Q: How does a nanobody grip a site that mixes aliphatic side chains and prolines with charged groups and exposed backbone? The target is large ribosomal subunit protein bL21.

Target: MVYAIVRAGGRQEKVSVGDFVTLNRVPGGAGSTIELPALLLVDGDKVTSAAADLAKVTVTAEILQDLRGPKIVIQKFKNKTGYKKRQGHRQELTKVKITGIK

Starting nanobody: QVQLQQSGGGLVQAGGSLRLSCAASGRTDDLMIVGWFRQAPGKEREFVGGIRLRKGSTTYADSVRGRFTISRDDAKATVYLQMNSLKPEDTAVYYCATARYYYPSGEEKYFDIWGQGTQVTVSS

The two are predicted to dock like this:
Amino acid sequence: MVYAIVRAGGRQEKVSVGDFVTLNRVPGGAGSTIELPALLLVDGDKVTSAAADLAKVTVTAEILQDLRGPKIVIQKFKNKTGYKKRQGHRQELTKVKITGIK
Amino acid sequence: QVQLQQSGGGLVQAGGSLRLSCAASGRTDDLMIVGWFRQAPGKEREFVGGIRLRKGSTTYADSVRGRFTISRDDAKATVYLQMNSLKPEDTAVYYCATARYYYPSGEEKYFDIWGQGTQVTVSS
């Protein structure tokens, strides 16, 4: 069984071939190929973690579509004087499919 | 949270050499590629060459192949552009750029972190 830990924006994701991963929005249209930075590779009992060995590891993904995340309402108070502010926000995201780990 | 600081430009006579530096600060362990670009006055910015940080392979534009060499010092998080046999047509502002994802098919248009630029002037 092969999986990798990759850096996907500000977080790490455990991925195998066929997994879907959501990134903060990246350029490129559907069908484009990108490579993600691998931080760890696990192949059965073999673990690859040294930077020099990881440099040989390629994790590929295909861009599927752009997404927007769920709406997040941020409520702010200041000095408890009755001030309220709500802000709507949705993350700009891109869905990718992991197509290769080698 | 990566910043690129460039240095090493200046004035040099034709046939001379310069080395440009591109130093990265912040989190650099997930950077995939550094590219060098240049822009002469009144012209569009053009790709000069690049280095894949993990694999070490380099590519060069035809106009500089054999004269320019890209190298790196991982301990200093710095990439260099060694420019030899300089010609007046090499006069430009040179930029380095980097990216956290690598695009095999479109790598030159998907750099998202840019240095401030360094002037190189080659006199005849």
């Amino acid at each position: 069984m092969v999986y990798a830990i990759v850096r996907a924006g500000g977080r790490q994701e455990k991925v195998s071939v066929g997994d879907f991963v959501t990134l903060n929005r990246v350029p490129g249209g559907a069908g484009s190929t990108i490579e993600l930075p691998a931080l760890l590779l696990v192949d059965g009992d073999k673990v690859t973690s040294a930077a020099a060995d990881l440099a040989k590891v390629t994790v590929t993904a295909e861009i599927l579509q752009d997404l927007r995340g769920p709406k997040i309402v941020i409520q702010k108070f200041k000095n408890k004087t009755g001030y309220k502010k709500r802000q709507g926000h949705r993350q700009e995201l891109t869905k990718v499919k992991i197509t290769g780990i080698k | 949270q990566v910043q690129l600081q460039q240095s090493g430009g200046g004035l040099v006579q034709a046939g001379g050499s310069l080395r440009l530096s591109c130093a990265a600060s912040g989190r650099t362990d997930d950077l995939m590629i550094v590219g060098w670009f240049r822009q002469a006055p009144g012209k569009e910015r053009e790709f000069v060459g690049g280095i894949r940080l993990r694999k070490g392979s380099t590519t060069y534009a035809d106009s500089v192949r054999g004269r320019f060499t890209i190298s790196r010092d991982d301990a200093k998080a710095t990439v260099y552009l060694q420019m030899n046999s300089l010609k007046p047509e090499d006069t430009a502002v040179y930029y380095c750029a980097t990216a956290r994802y690598y695009y095999p098919s479109g790598e030159e248009k998907y750099f998202d972190i840019w240095g401030q630029g360094t002037q190189v002037t080659v006199s005849s």

A: It has to cover the nonpolar surface while finding partners for the polar groups it buries. All structures and effects here come from comparing computed models, with nothing measured. Numbering runs sequentially along each chain, without an antibody scheme, and mutations are always in the binder.

Q: Can I order Y101R with Y102R without worrying about losing binding?

A: No, predicted binding drops sharply. In CDR3, Y101 lies against target L23, V26, L36 and P37 and hydrogen-bonds to the G9 backbone, while Y102 pairs backbones with target E35. The variant cannot be placed reliably. A charge in that nonpolar patch is a plausible cause, though neither mutation is isolated.

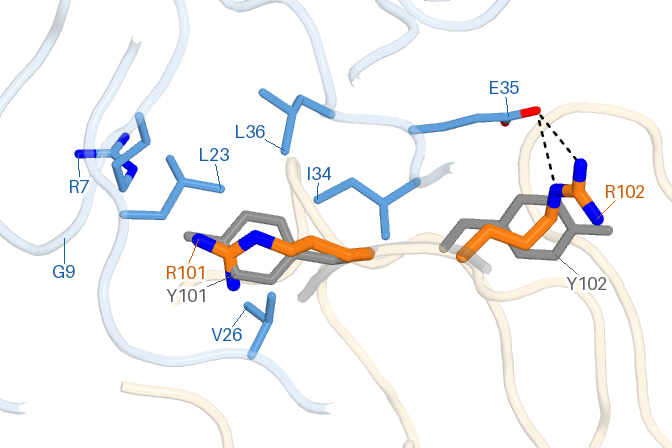
Y101R and Y102R, with old side chains gray and new ones orange, near target L23, V26, E35 and L36 in blue. In every panel, a dashed line is a polar contact in that particular model; the discussion ignores those that don't recur across predictions.

Q: Is it true that Y101F with Y103S would leave binding unaffected?

A: No, binding is predicted to fall. F101 lacks the hydroxyl that bonds to target G9 and rests on target V26 and I34. S103 gives up tyrosine's hydrogen bond to the target P27 backbone and its contact with P27 and I34. Either loss could matter.

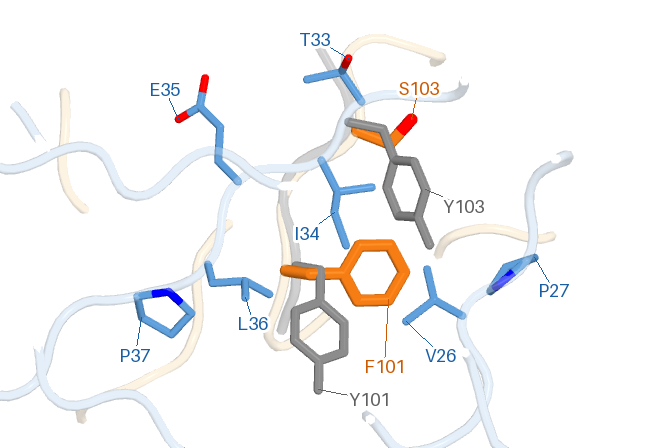
Y101F and Y103S near target V26, P27 and I34.

Q: Is the effect of R52F with K55Y on affinity positive, negative, or null?

A: Strongly negative in the prediction. In CDR2, R52 forms a salt bridge with target E35, and K55 hydrogen-bonds to target T58. Phenylalanine cannot replace that charge pairing, but the variant's own contacts are too uncertain to describe.

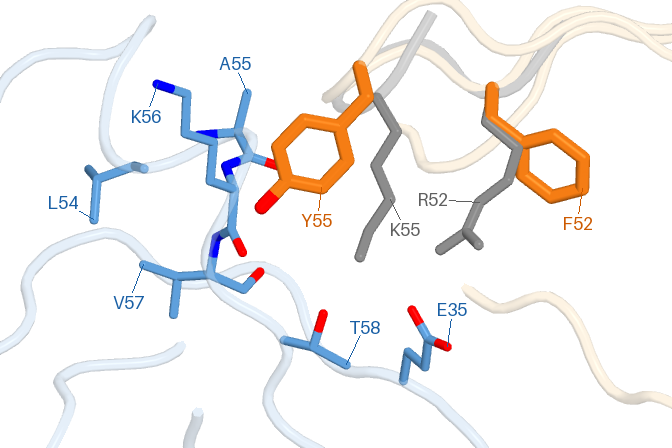
R52F and K55Y, laid onto the earlier design's pose, near target E35 and T58.

Q: Can I safely order Y101L with Y110N?

A: No, expect much weaker binding. The mutations remove the ring and hydroxyl at 101, along with the CDR3 ring that leans on target P27. No dependable arrangement emerges to show which matters more.

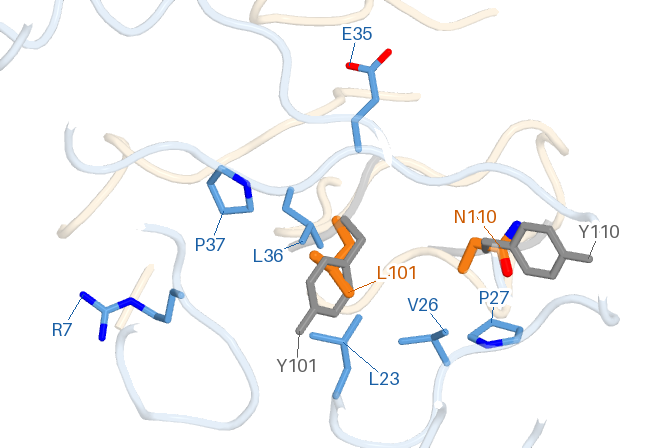
Y101L and Y110N near target L23, V26, P27 and L36.

Q: Would M32Y with Y103V leave binding unaffected?

A: No, modelled binding falls steeply. M32 in CDR1 fits against target E35, L36 and P37. Tyrosine may be too bulky there, and valine cannot make Y103's side-chain hydrogen bond, but the complex is too uncertain to confirm either explanation.

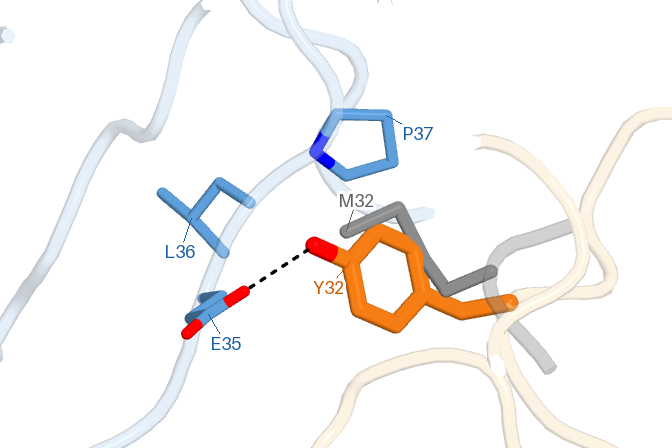
M32Y near target E35, L36 and P37.

Q: Is Y110L alone positive, negative, or null?

A: Negative, with a large predicted loss. Y110 rests on target P27, and with leucine the nanobody has no reliable placement. Aromatic faces stack well on proline, so being hydrophobic may not be enough here.

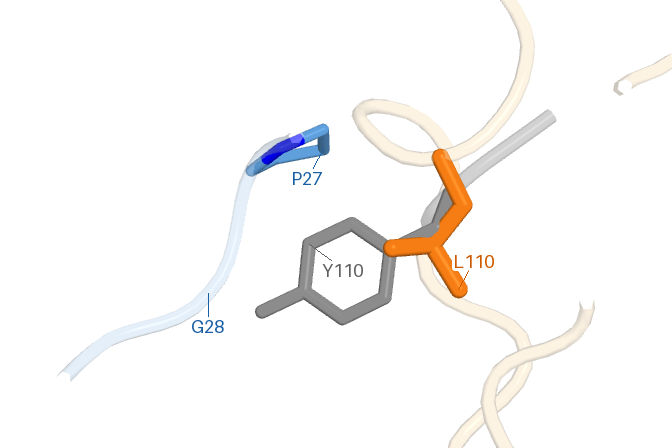
Y110L near target P27 and G28.

Q: Can I order R54M without losing binding?

A: No, predicted binding drops. Binder R54 lies along target P37 and A55 and hydrogen-bonds to the A38 backbone. Methionine cannot donate that bond and only grazes target L54 and A55. Binder K55 gains bonds to the target backbone at A55 and V57, apparently without compensating.

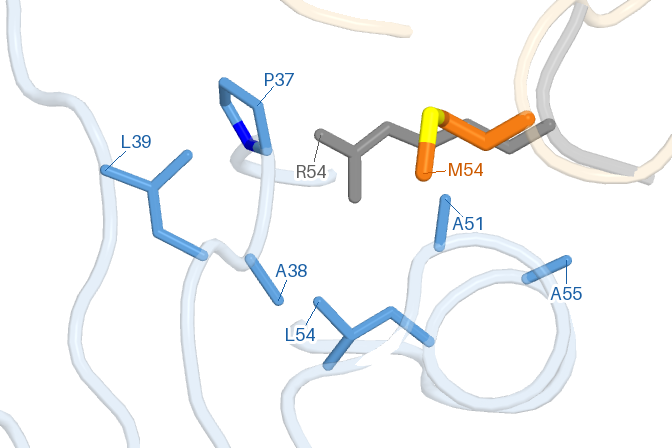
R54M near target P37, A38, L54 and A55.

Q: Is it true that Y103L would make no difference?

A: No, computed binding is far weaker. Leucine still touches target I34 but loses P27, including the hydrogen bond. Binder Y101 also lets go of target G9 and P37, which suggests that Y103 helps seat the loop. A new salt bridge from binder D29 to target R7 does not rescue the variant.

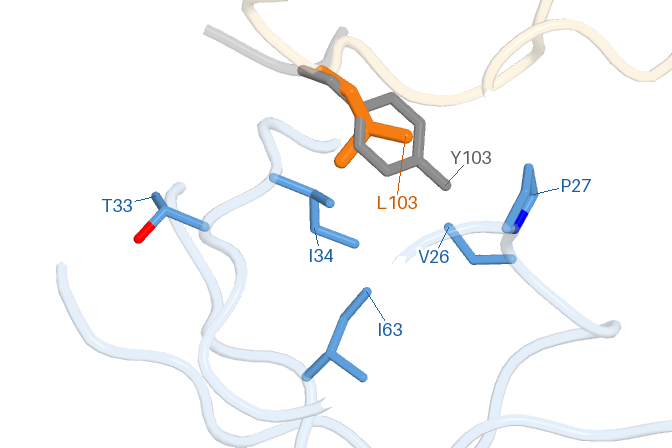
Y103L near target P27 and I34.

Q: Which way does affinity move with Y103L and Y110F together?

A: Far down from the starting design, by prediction. F110 keeps the contact with target P27, but L103 again reaches only target I34, and binder Y101 loses target P37. Since Y103L alone is so damaging, this says little about phenylalanine at 110.

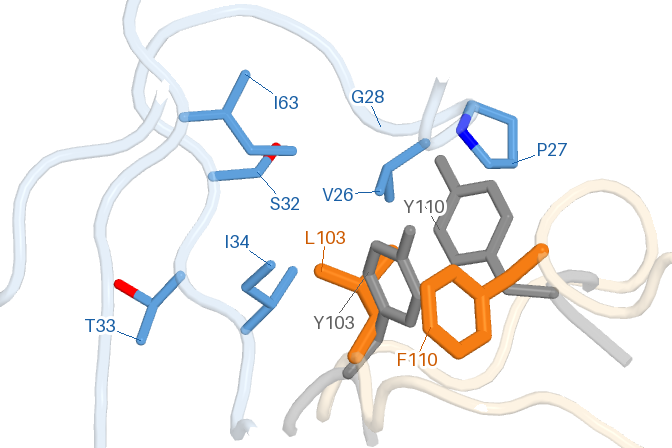
Y103L and Y110F near target P27, G28 and I34.

Q: Can I order I33V with Y102R without worrying?

A: Yes, predicted binding improves, and this becomes the best design so far. R102 keeps the backbone pairing with target E35 and adds a salt bridge to it. Binder position 33 makes no lasting contact before or after. The charge pair is the likelier explanation, though I33V may contribute. It also points to Y101R as the trouble in the earlier double-arginine variant.

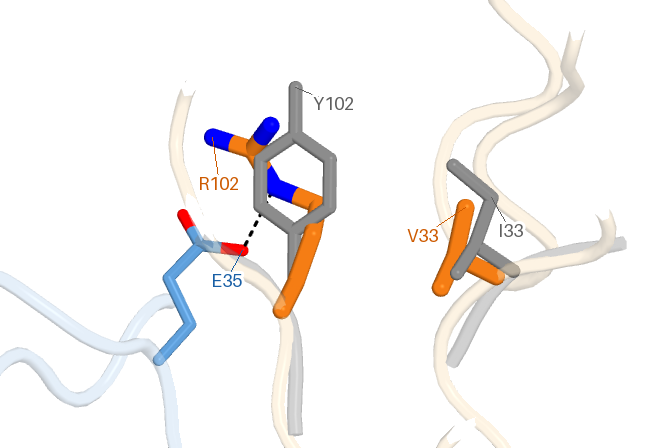
Y102R and I33V, with target E35.

Q: On that background, is P104I with Y110E positive, negative, or null?

A: Strongly negative in the model. Binder P104 only brushes target T33, whereas I104 pairs backbones with it and contacts target T33, I34 and E35. E110 still touches target P27, while binder M32 loses target L36 and K55 loses target T58. Trading the ring at 110 for a charge may outweigh the added contacts.

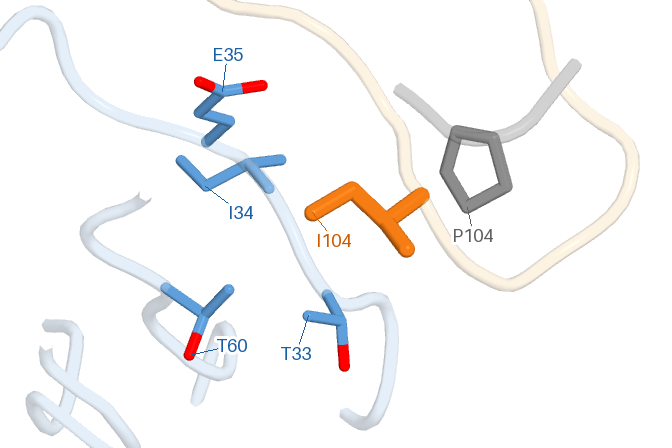
P104I near target T33, I34 and E35.

Q: Would R52Y with K109Y leave binding unchanged?

A: No, it is expected to drop greatly, and the variant's placement is unreliable. Binder K109 only skims target P27, so losing R52's salt bridge to target E35 seems the likelier cause. Both aromatic replacements of R52 fare badly, although each comes with another mutation.

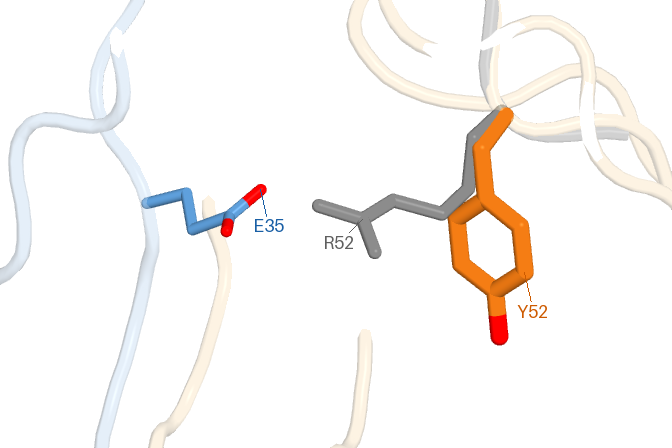
R52Y, laid onto the earlier design's pose, near target E35.

Q: Is V34T with S57T safe to order?

A: Yes, binding is predicted to improve, and both join the best design so far. Neither position, in CDR1 and CDR2 respectively, holds a steady contact with the target before or after, so contacts do not explain the gain.

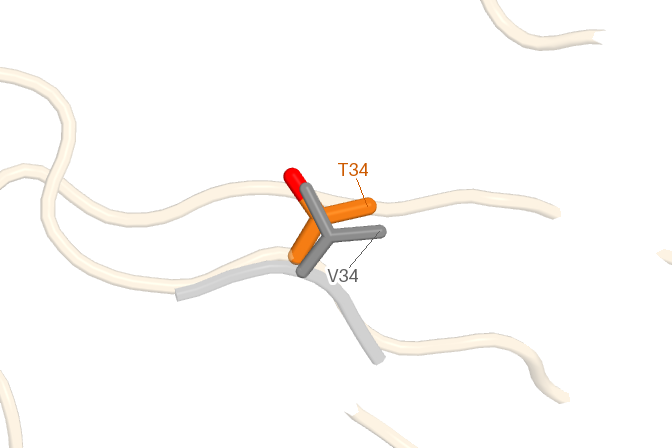
V34T, with no target residue close enough to draw.

Q: Is it true that R102Y with Y103N would leave binding unaffected?

A: No, modelled binding declines. Y102 retains the backbone pairing with target E35 but forfeits the salt bridge. N103 hydrogen-bonds to the target T33 backbone and abandons P27 and I34. Both changes plausibly cost something.

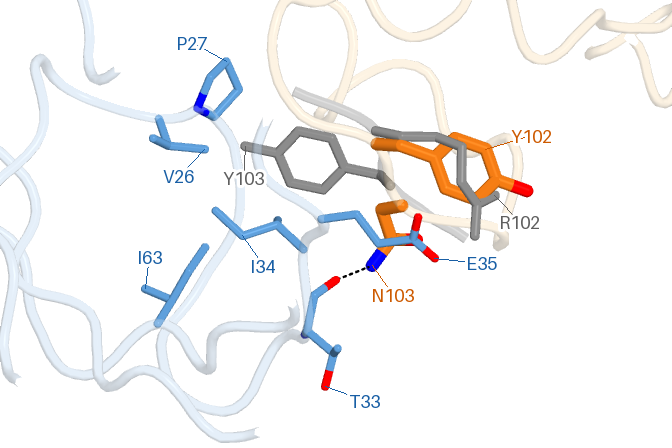
R102Y and Y103N near target P27, T33, I34 and E35.

Q: Is the effect of Y101W positive, negative, or null?

A: Negative by a wide predicted margin. In the best design so far, Y101 nestles among target L23, V26, I34, L36 and P37 and bonds to the G9 backbone. Tryptophan yields no trustworthy complex, perhaps because it is larger and lacks the hydroxyl.

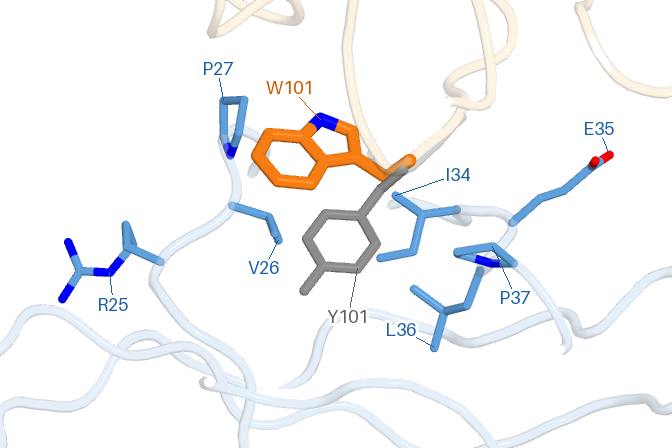
Y101W near target V26, I34, L36 and P37.

Q: Can I order G106M without risking binding?

A: Yes, computed binding rises, and the mutation is kept. Neither residue at this CDR3 position steadily touches the target. Replacing glycine might stiffen the loop, but the contacts offer no explanation.

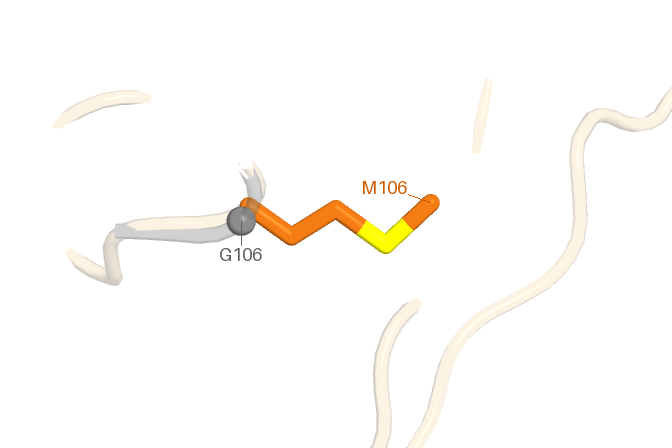
G106M, with no target residue close enough to draw.

Q: Would R27K with R54S leave binding as it is?

A: No, a large drop is predicted. Binder R27 in CDR1 touches target R7 despite their like charges, and lysine loses that contact. S54 keeps target A55 but loses P37 and the bond to the A38 backbone. That echoes R54M, though R27K may share the cost.

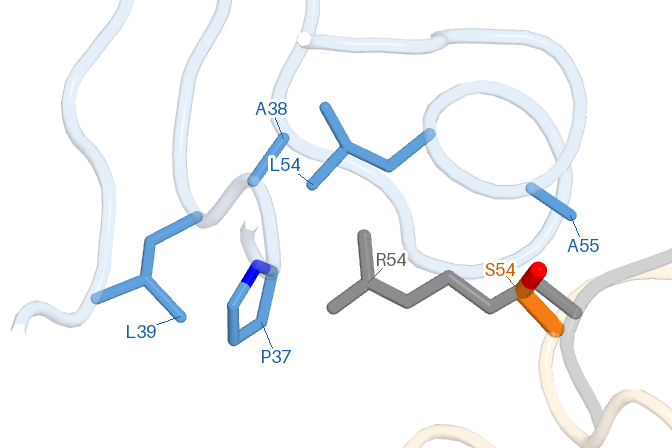
R54S near target P37, A38 and A55.

Q: Which design is best overall?

A: The one carrying I33V, V34T, S57T, Y102R and G106M. It is predicted to bind far better than the start, and its interface is modelled with confidence.

Final nanobody: QVQLQQSGGGLVQAGGSLRLSCAASGRTDDLMVTGWFRQAPGKEREFVGGIRLRKGTTTYADSVRGRFTISRDDAKATVYLQMNSLKPEDTAVYYCATARYRYPSMEEKYFDIWGQGTQVTVSS

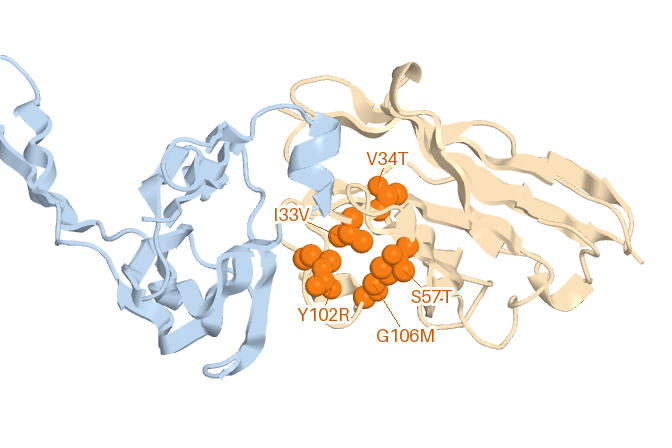
The final complex, with the target pale blue, the binder pale orange and side chains that differ from the start as orange spheres.

Q: What does this target want from a binder?

A: The predictions favor tyrosines at binder 101 and 103, whose rings cover nonpolar surface while their hydroxyls reach the target backbone at G9 and P27. They also favor keeping Y110 against target P27, and R54 along target P37, bonded to the A38 backbone. Single mutations support each of these choices.

The evidence is less direct for R52 and R102, which both form salt bridges with target E35, and for flexible M32 beside target P37, because these only change in pairs. Binder D30 also pairs with target R7 in the final design, but is never varied.

The models disfavor charge or extra bulk at 101, non-aromatic replacements for the tyrosines at 101, 103 and 110, and loss of the interface arginines. They favor keeping those anchors, complementing the charge of target E35, and exploring nearby loop positions that do not touch the target.